The target is a ferritin-like domain-containing protein from Helicobacter, possibly a single domain of it. The site considered here lies on the helices near its N-terminus and their neighboring loops, and the binder is a nanobody.

Target sequence: MNLFEWLETILQTSDIPTRFGLFEQGYQDFKHQPLAHTAQWQITPIQEPIYANICKILHPTKISRDKQLKSDQSMARFLHSIAHIEYSAFDLALDASYRFRHLPRTYYEHWLEVANEEKRHFTLLNQHLEALGYTYGDFPVHTHLFDAMKHTPLFADRMAVVHRGLEAGGLDANPFVCQKVLSSLHPLSPKILETLHIILNDEISHVQKGDIWWKYSNDSRSFVEILRQHHYPPPKILNQEARLRCGFSQEELEALQNFHKESIC

Starting nanobody: QVQLQESGGGLVQPGGSLRLSCAASGSISSLKYMGWYRQPPGKQREWVATILSLGTAYYADSVKGRFAISRDNAKNTVYLQMNDLKPEDTAVYYCNALKDSRESWGQGTQVTVSS

A model of the two together, with the target as the first chain:
């Protein structure tokens, strides 16, 4: 197989069942075949998020958030926002495999494994949406992850900002997401919490891969310096235990906390 | 701009076979993939099969083992061999092709499997 032809096909296909079917079959081919590295497969610029054909896109300030998740609709809106992040992350993993060339086979193995896990996360969340009488696309979405991809065309920046930084934001958010679901007392909460635990466990390995490949780049900048250069705000709350497991140092956690203190003064 | 013309649809009995063709014309240099979708009566369009420029083929689970997609790059034509046809295969079949991040679609050809 030509890896980059296959990746481009998925990235440009909008129908979710088709995208997942193409991914599942080609991923098996990838596992059993050598990489075809060809300079002839040109990178096609991606202009719009693939979900633009499925979802209404709004500015983040115009996307409704429910204070409580008591009703099926409020729970569905909440789960939809998480499913959208997982679907966006599926694309980011494929794009990272597609855009960056001449890397070790292990690089492509890592990001295709991430894509496979994000596909599973989205599928589980969409099944919960369907149990509530909704589906992916029923609520408006933002483009934060797509924009982050577009604004980080360089390898070191992409690994630091997106795959280490924004992914680690998911680790920070997970306890609050779980508490909101638990406190809702919704009948589906136990099953939803099982899904959220699967996501958390896999997300740790996703952030670890971002850490590995950022360090592989041998970039001399600190993590905080890269965030500043790309105008990314410091995290407000850190999941310190999870971040340490992902390869963040105690010194980096202190630097992120100091960066946060500066941003509010 | 890519133009696509499907042919080969028709009426067939269950268990029968049909072969669809789709010829591409216009700005057809460097086509990436070609494929088939179908729209059953009263349903949304669904994926059937895709063939990449280098010949790798993928199929929806519902048609795997019964349908075969092939490509003649010299003629810029894709074929769909449909065997062991079932009433649920009744649909309008659409050819598509990808070039420069843009999908092009044919007008469709009707396949009817009478039960």
């Amino acid at each position: 197989m030509n890896l980059f032809e296959w990746l481009e096909t998925i990235l440009q296909t909008s129908d979710i069942p088709t995208r997942f079917g193409l991914f599942e079959q080609g991923y098996q081919d990838f596992k059993h075949q050598p990489l075809a590295h060809t300079a002839q497969w040109q990178i096609t610029p991606i202009q719009e998020p693939i979900y633009a054909n499925i979802c209404k896109i709004l500015h983040p300030t115009k996307i409704s958030r429910d204070k409580q998740l008591k009703s099926d609709q409020s729970m569905a809106r909440f789960l939809h926002s998480i499913a959208h992040i997982e679907y966006s992350a599926f694309d980011l993993a494929l794009d990272a495999s597609y855009r960056f060339r001449h890397l070790p086979r292990t690089y492509y193995e890592h990001w295709l494994e991430v894509a496979n896990e994000e596909k599973r996360h989205f599928t589980l969340l969409n099944q919960h949406l369907e149990a509530l009488g909704y589906t992916y696309g029923d609520f408006p979405v933002h483009t934060h992850l797509f924009d982050a991809m577009k604004h980080t065309p360089l390898f070191a920046d992409r690994m630091a900002v997106v795959h280490r930084g924004l992914e680690a934001g998911g680790l920070d958010a997970n306890p609050f997401v779980c508490q909101k679901v638990l406190s809702s007392l919704h009948p589906l909460s136990p099953k939803i919490l099982e899904t959220l635990h699967i996501i958390l466990n896999d997300e740790i390995s996703h952030v670890q891969k971002g850490d590995i490949w950022w360090k592989y780049s041998n970039d001399s900048r600190s993590f905080v310096e890269i965030l500043r250069q790309h105008h990314y705000p410091p995290p407000k709350i850190l999941n310190q235990e999870a971040r340490l497991r992902c390869g963040f140092s105690q010194e980096e956690l202190e630097a992120l906390q100091n960066f946060h203190k500066e941003s509010i003064c | 701009q890519v133009q696509l013309q499907e042919s080969g649809g028709g009426l067939v009995q269950p268990g029968g076979s049909l072969r669809l063709s789709c010829a591409a014309s216009g700005s057809i240099s460097s086509l990436k993939y070609m494929g088939w979708y179908r729209q059953p009566p009263g349903k949304q369009r669904e994926w059937v099969a895709t063939i990449l420029s280098l010949g790798t083929a993928y199929y929806a689970d519902s048609v795997k083992g019964r349908f075969a997609i092939s490509r003649d790059n010299a003629k810029n034509t894709v074929y769909l061999q449909m065997n062991d046809l079932k009433p649920e295969d009744t649909a309008v079949y659409y050819c598509n092709a990808l070039k420069d991040s843009r999908e092009s679609w044919g007008q469709g050809t009707q396949v009817t499997v009478s039960s």

Residues are numbered sequentially along each chain, without an antibody numbering scheme. All structures and outcomes here come from computation, and none is measured in a lab. Mutations are always in the binder, and each mutant is built on and compared with the best design so far.

## Mutant 1

Problem: The starting nanobody has no reliable modelled placement, so its contacts are unknown. What does Y58T+S101N do, trimming a CDR2 aromatic and enlarging a polar CDR3 residue?

Solution: The pair is disfavored by the calculation. The placement stays uncertain, so contacts cannot say why.

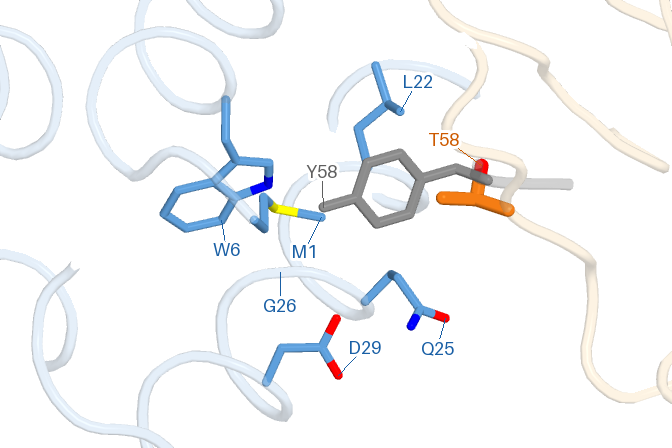
Y58T near target W6, L22 and Q25, with the old side chain gray, the new one orange and target residues blue. Throughout, dashed lines are the polar contacts of just the one model drawn; some don't hold up in repeat predictions, and the text doesn't count them.

## Mutant 2

Problem: L98N+E103N replaces a hydrophobic and an acidic CDR3 residue, neither with known partners. Do neutral amides serve better?

Solution: They are expected to reduce affinity. Again there is no dependable complex to interpret.

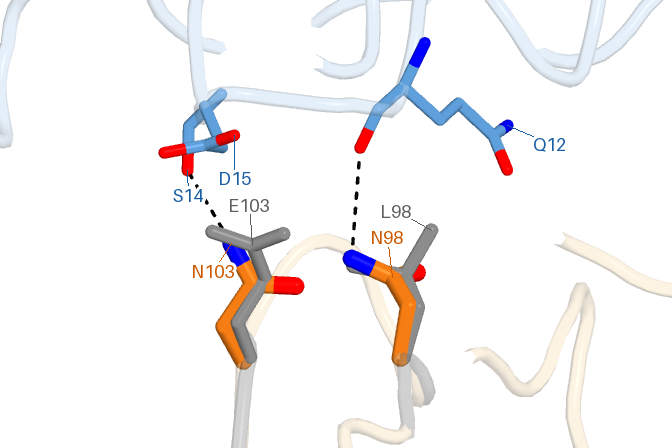
L98N+E103N near target Q12, S14 and D15, with the old binder laid onto the new pose.

## Mutant 3

Problem: What if two CDR2 leucines, also without known partners, become large aromatics in L52Y+L54W?

Solution: This is predicted to be damaging, and the binding mode remains unresolved. The starting design stays.

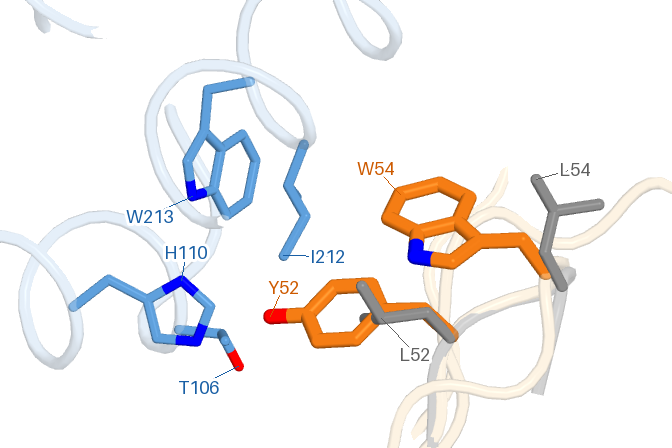
L52Y+L54W with target T106, H110, I212 and W213, the old binder laid onto the new pose.

## Mutant 4

Problem: K32R keeps the positive charge of a CDR1 lysine whose contacts are unknown. Does the shape of that charge matter?

Solution: The calculation strongly favors it, and K32R is carried forward. The nanobody now has a defined position, with R32 forming a salt bridge to target E8 and resting against W41. Arginine's flat guanidinium group probably suits an acid beside an aromatic ring better than lysine's amine does.

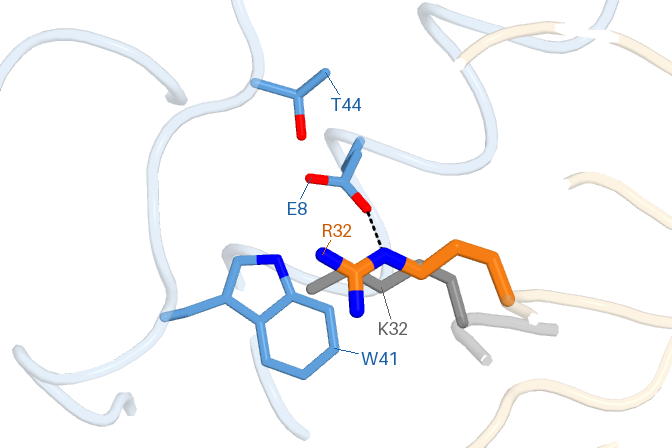
K32R beside target E8, W41 and T44.

## Mutant 5

Problem: In CDR3, E103 hydrogen bonds to target S14. How does E103Y fare?

Solution: It is predicted to destabilize the complex severely, and the placement becomes unreliable. A bulky ring may be unable to reproduce glutamate's hydrogen bond at this polar loop.

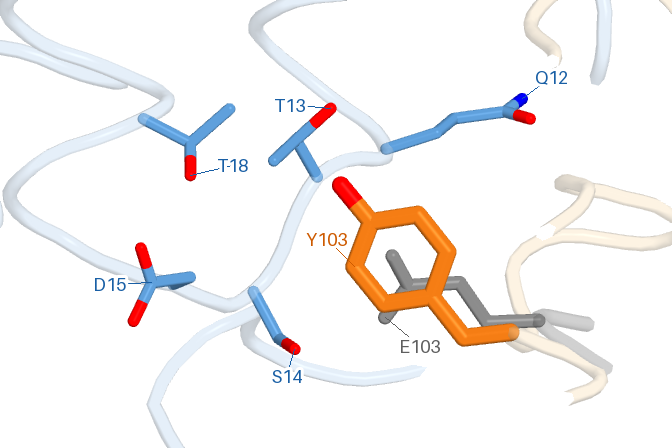
E103Y laid onto the earlier design's pose, near target T13, S14 and D15.

## Mutant 6

Problem: R32 pairs with target E8 and touches W41, while S101 in CDR3 hydrogen bonds to Q12. What follows when R32L+S101F makes both hydrophobic?

Solution: The pair is expected to enhance affinity greatly, and both mutations stay. L32 lies against target E8, T9 and Q12. F101 contacts Q12 and I46, and its backbone hydrogen bonds to Q12. Added nonpolar burial plausibly outweighs losing the salt bridge and a hydrogen bond from binder Y33 to target T13, though neither mutation can be credited alone.

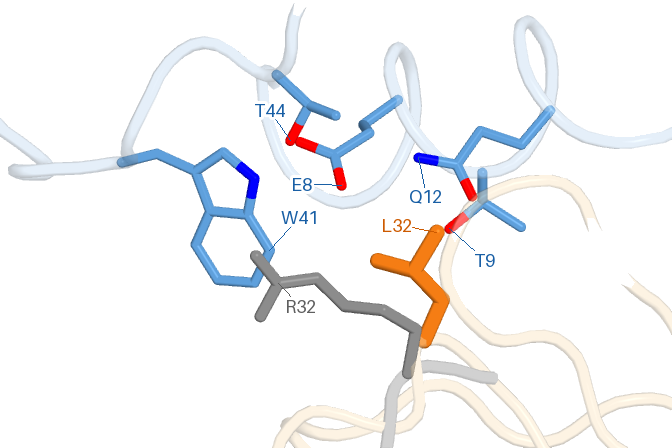
R32L among target E8, T9, Q12 and W41.

## Mutant 7

Problem: L54 touches target N2, E5 and W41, with a backbone hydrogen bond to E5, and F101 sits against Q12 and I46. Are the hydrophobic swaps L54I+F101L equivalent?

Solution: They are predicted to be highly damaging, leaving no trustworthy placement. Isoleucine branches closer to the backbone and leucine covers less surface than phenylalanine, so either could spoil the fit.

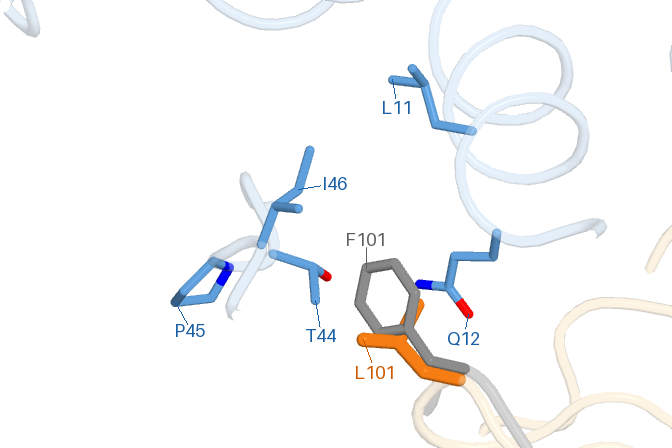
F101L laid onto the earlier design's pose, near target L11, Q12 and I46.

## Mutant 8

Problem: R102 in CDR3 has no lasting contact with the target. What does R102K change?

Solution: It is predicted to be tolerated, with essentially no effect. Lysine finds no steady partner either, which likely explains the indifference. R102 remains.

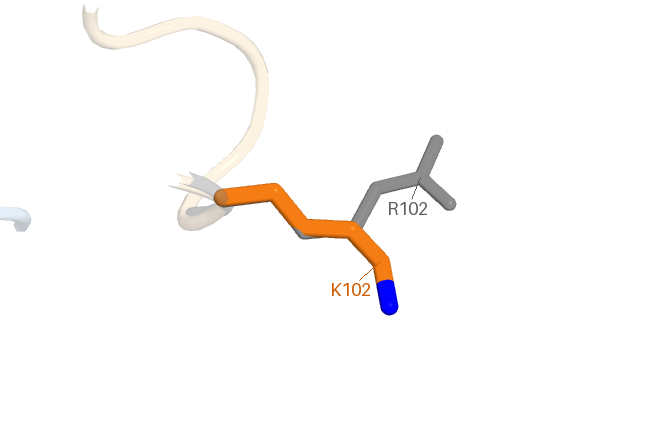
R102K, with no target residue close enough to be drawn.

## Mutant 9

Problem: L54 lies against target N2, E5 and W41, and L98 against Q12. With so many polar neighbors, how does L54N+L98Q do?

Solution: The calculation strongly disfavors it, and the binding mode becomes uncertain. Polar residues have nonpolar stretches too, which leucine may cover better than an amide can.

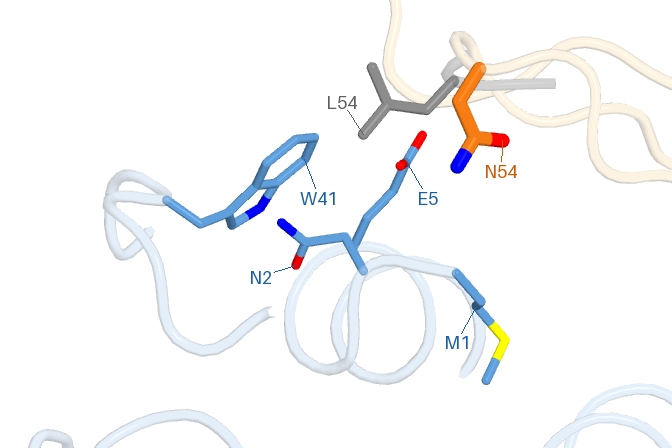
L54N near target M1, N2, E5 and W41.

## Mutant 10

Problem: Y33 in CDR1 touches target T9, and S53 in CDR2 hydrogen bonds to E5 through both side chain and backbone. What comes of shrinking them with Y33A+S53G?

Solution: A large stabilization of the complex is predicted, and both mutations are kept. A33 still touches T9, and G53 retains the backbone bond. Binder L32 gains contact with target W41, Y37 with D15 and L52 with W6, while L54 leaves W41. Removing bulk probably lets the surfaces settle together, but the two effects cannot be separated.

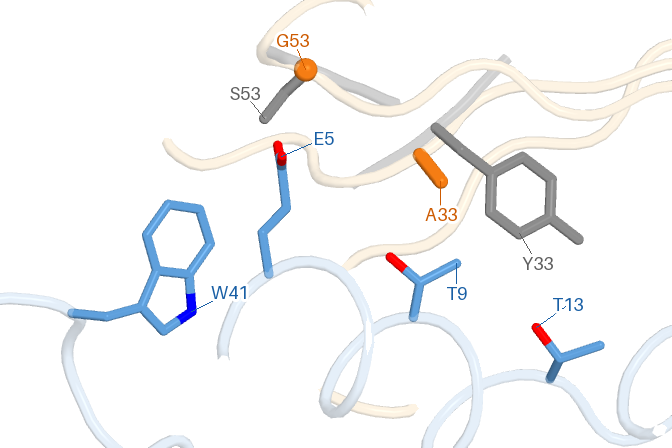
Y33A+S53G facing target E5, T9, T13 and W41.

## Mutant 11

Problem: D100 in CDR3 only grazes target Q12 and T44. Does the extra reach of D100E matter?

Solution: The calculation is about neutral on it. E100 rests against T44, but this apparently peripheral contact brings no clear benefit, so D100 stays.

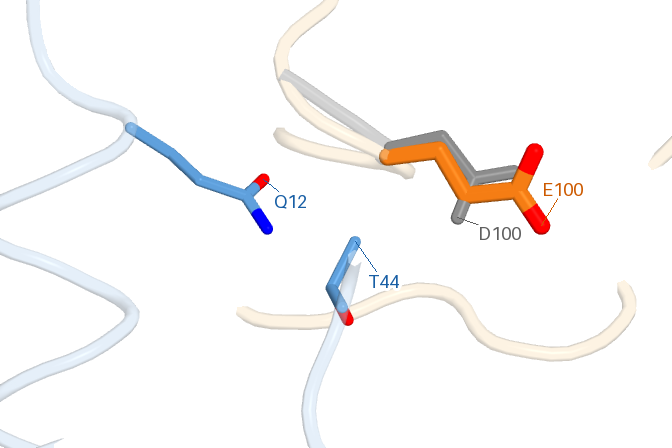
D100E next to target Q12 and T44.

## Mutant 12

Problem: The G53 backbone bonds to target E5, and Y58 spans W6, L22, Q25 and G26. What is the effect of G53A+Y58H?

Solution: Affinity is expected to fall sharply, and the nanobody can no longer be placed with confidence. The added methyl might crowd the loop, or the smaller, more polar histidine might cover the W6 and L22 patch poorly.

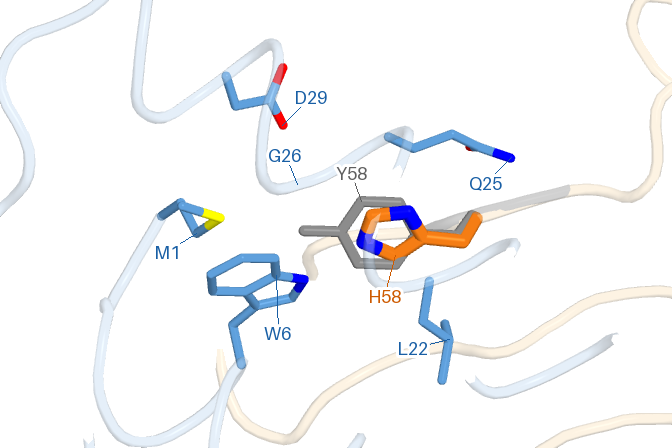
Y58H laid onto the earlier design's pose, near target W6, L22, Q25 and G26.

## Mutant 13

Problem: L52 covers target E5, W6 and T9, and Y58 meets W6 as well as L22, Q25 and G26. How do the shorter side chains of L52T+Y58V compare?

Solution: They are predicted to be very damaging. T52 touches and hydrogen bonds to E5, and V58 keeps L22 and Q25, but neither reaches W6. Elsewhere, binder L54 regains target W41 and the D100 backbone bonds to Q12, while L32, Y37 and L98 lose contacts. New hydrogen bonds seemingly cannot repay the lost hydrophobic packing.

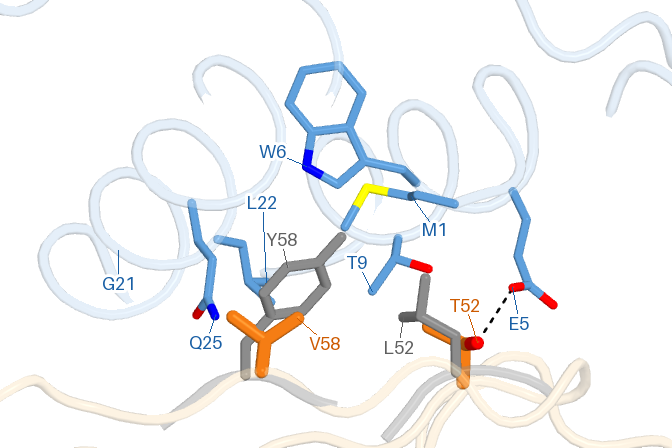
L52T+Y58V near target E5, W6, T9, L22 and Q25.

## Mutant 14

Problem: L98 rests on target T9 and Q12, and E103 hydrogen bonds to S14. What happens with L98H+E103Q?

Solution: The pair is heavily disfavored by the calculation. Q103 keeps the S14 bond, but H98 only brushes Q12 and T13. Binder L32 also loses target W41, and Y37 its packing against T18. Poorer fit at 98 is a plausible cause, although the lost charge at 103 may contribute.

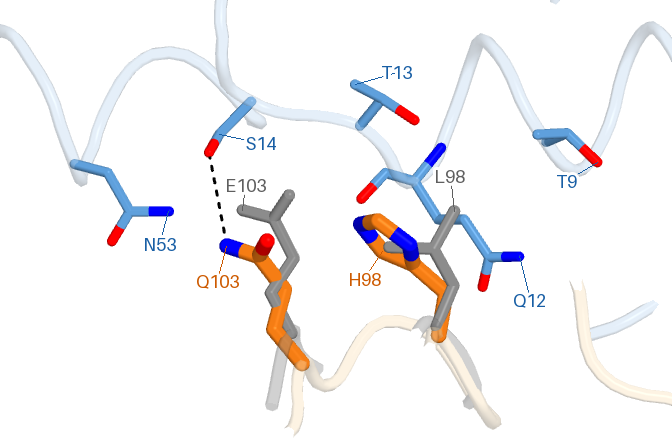
L98H+E103Q near target T9, Q12, T13 and S14.

## What the target wants

The best design overall is mutant 10, carrying K32L+Y33A+S53G+S101F relative to the start. Its interface is confidently modelled, and it is predicted to bind far better than the starting nanobody.

Final nanobody: QVQLQESGGGLVQPGGSLRLSCAASGSISSLLAMGWYRQPPGKQREWVATILGLGTAYYADSVKGRFAISRDNAKNTVYLQMNDLKPEDTAVYYCNALKDFRESWGQGTQVTVSS

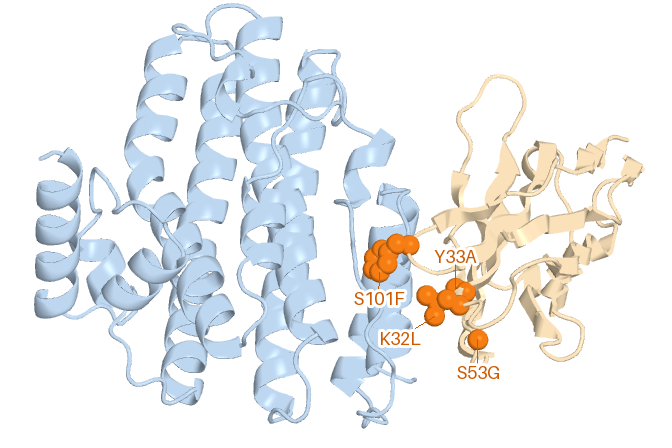
The final complex, with the target pale blue, the binder pale orange and side chains that differ from the start as orange spheres.

The predictions favor nonpolar cover along the target's first helix, with leucines at binder positions 32, 52, 54 and 98. They favor aromatics on either side: Y58 over target W6 and L22, and F101 against L11, Q12 and the T44 to I46 loop. Small residues at 33 and 53, changed together, appear to leave room for this fit.

Hydrogen bonds complete the modelled interface, from the backbones of binder G53 and L54 to target E5, Y59 to Q25 and F101 to Q12, and from E103 to S14. Framework Y37 bonds to target T18, while W47 and CDR2's T50 contact L22; none of these three is varied here.

Conservative swaps at binder 100 and 102 make little predicted difference. The calculations argue against tyrosine at 103, and against making 52, 54, 58, 98 or the F101 ring smaller or more polar, though that evidence comes from paired mutations and does not convict any one alone.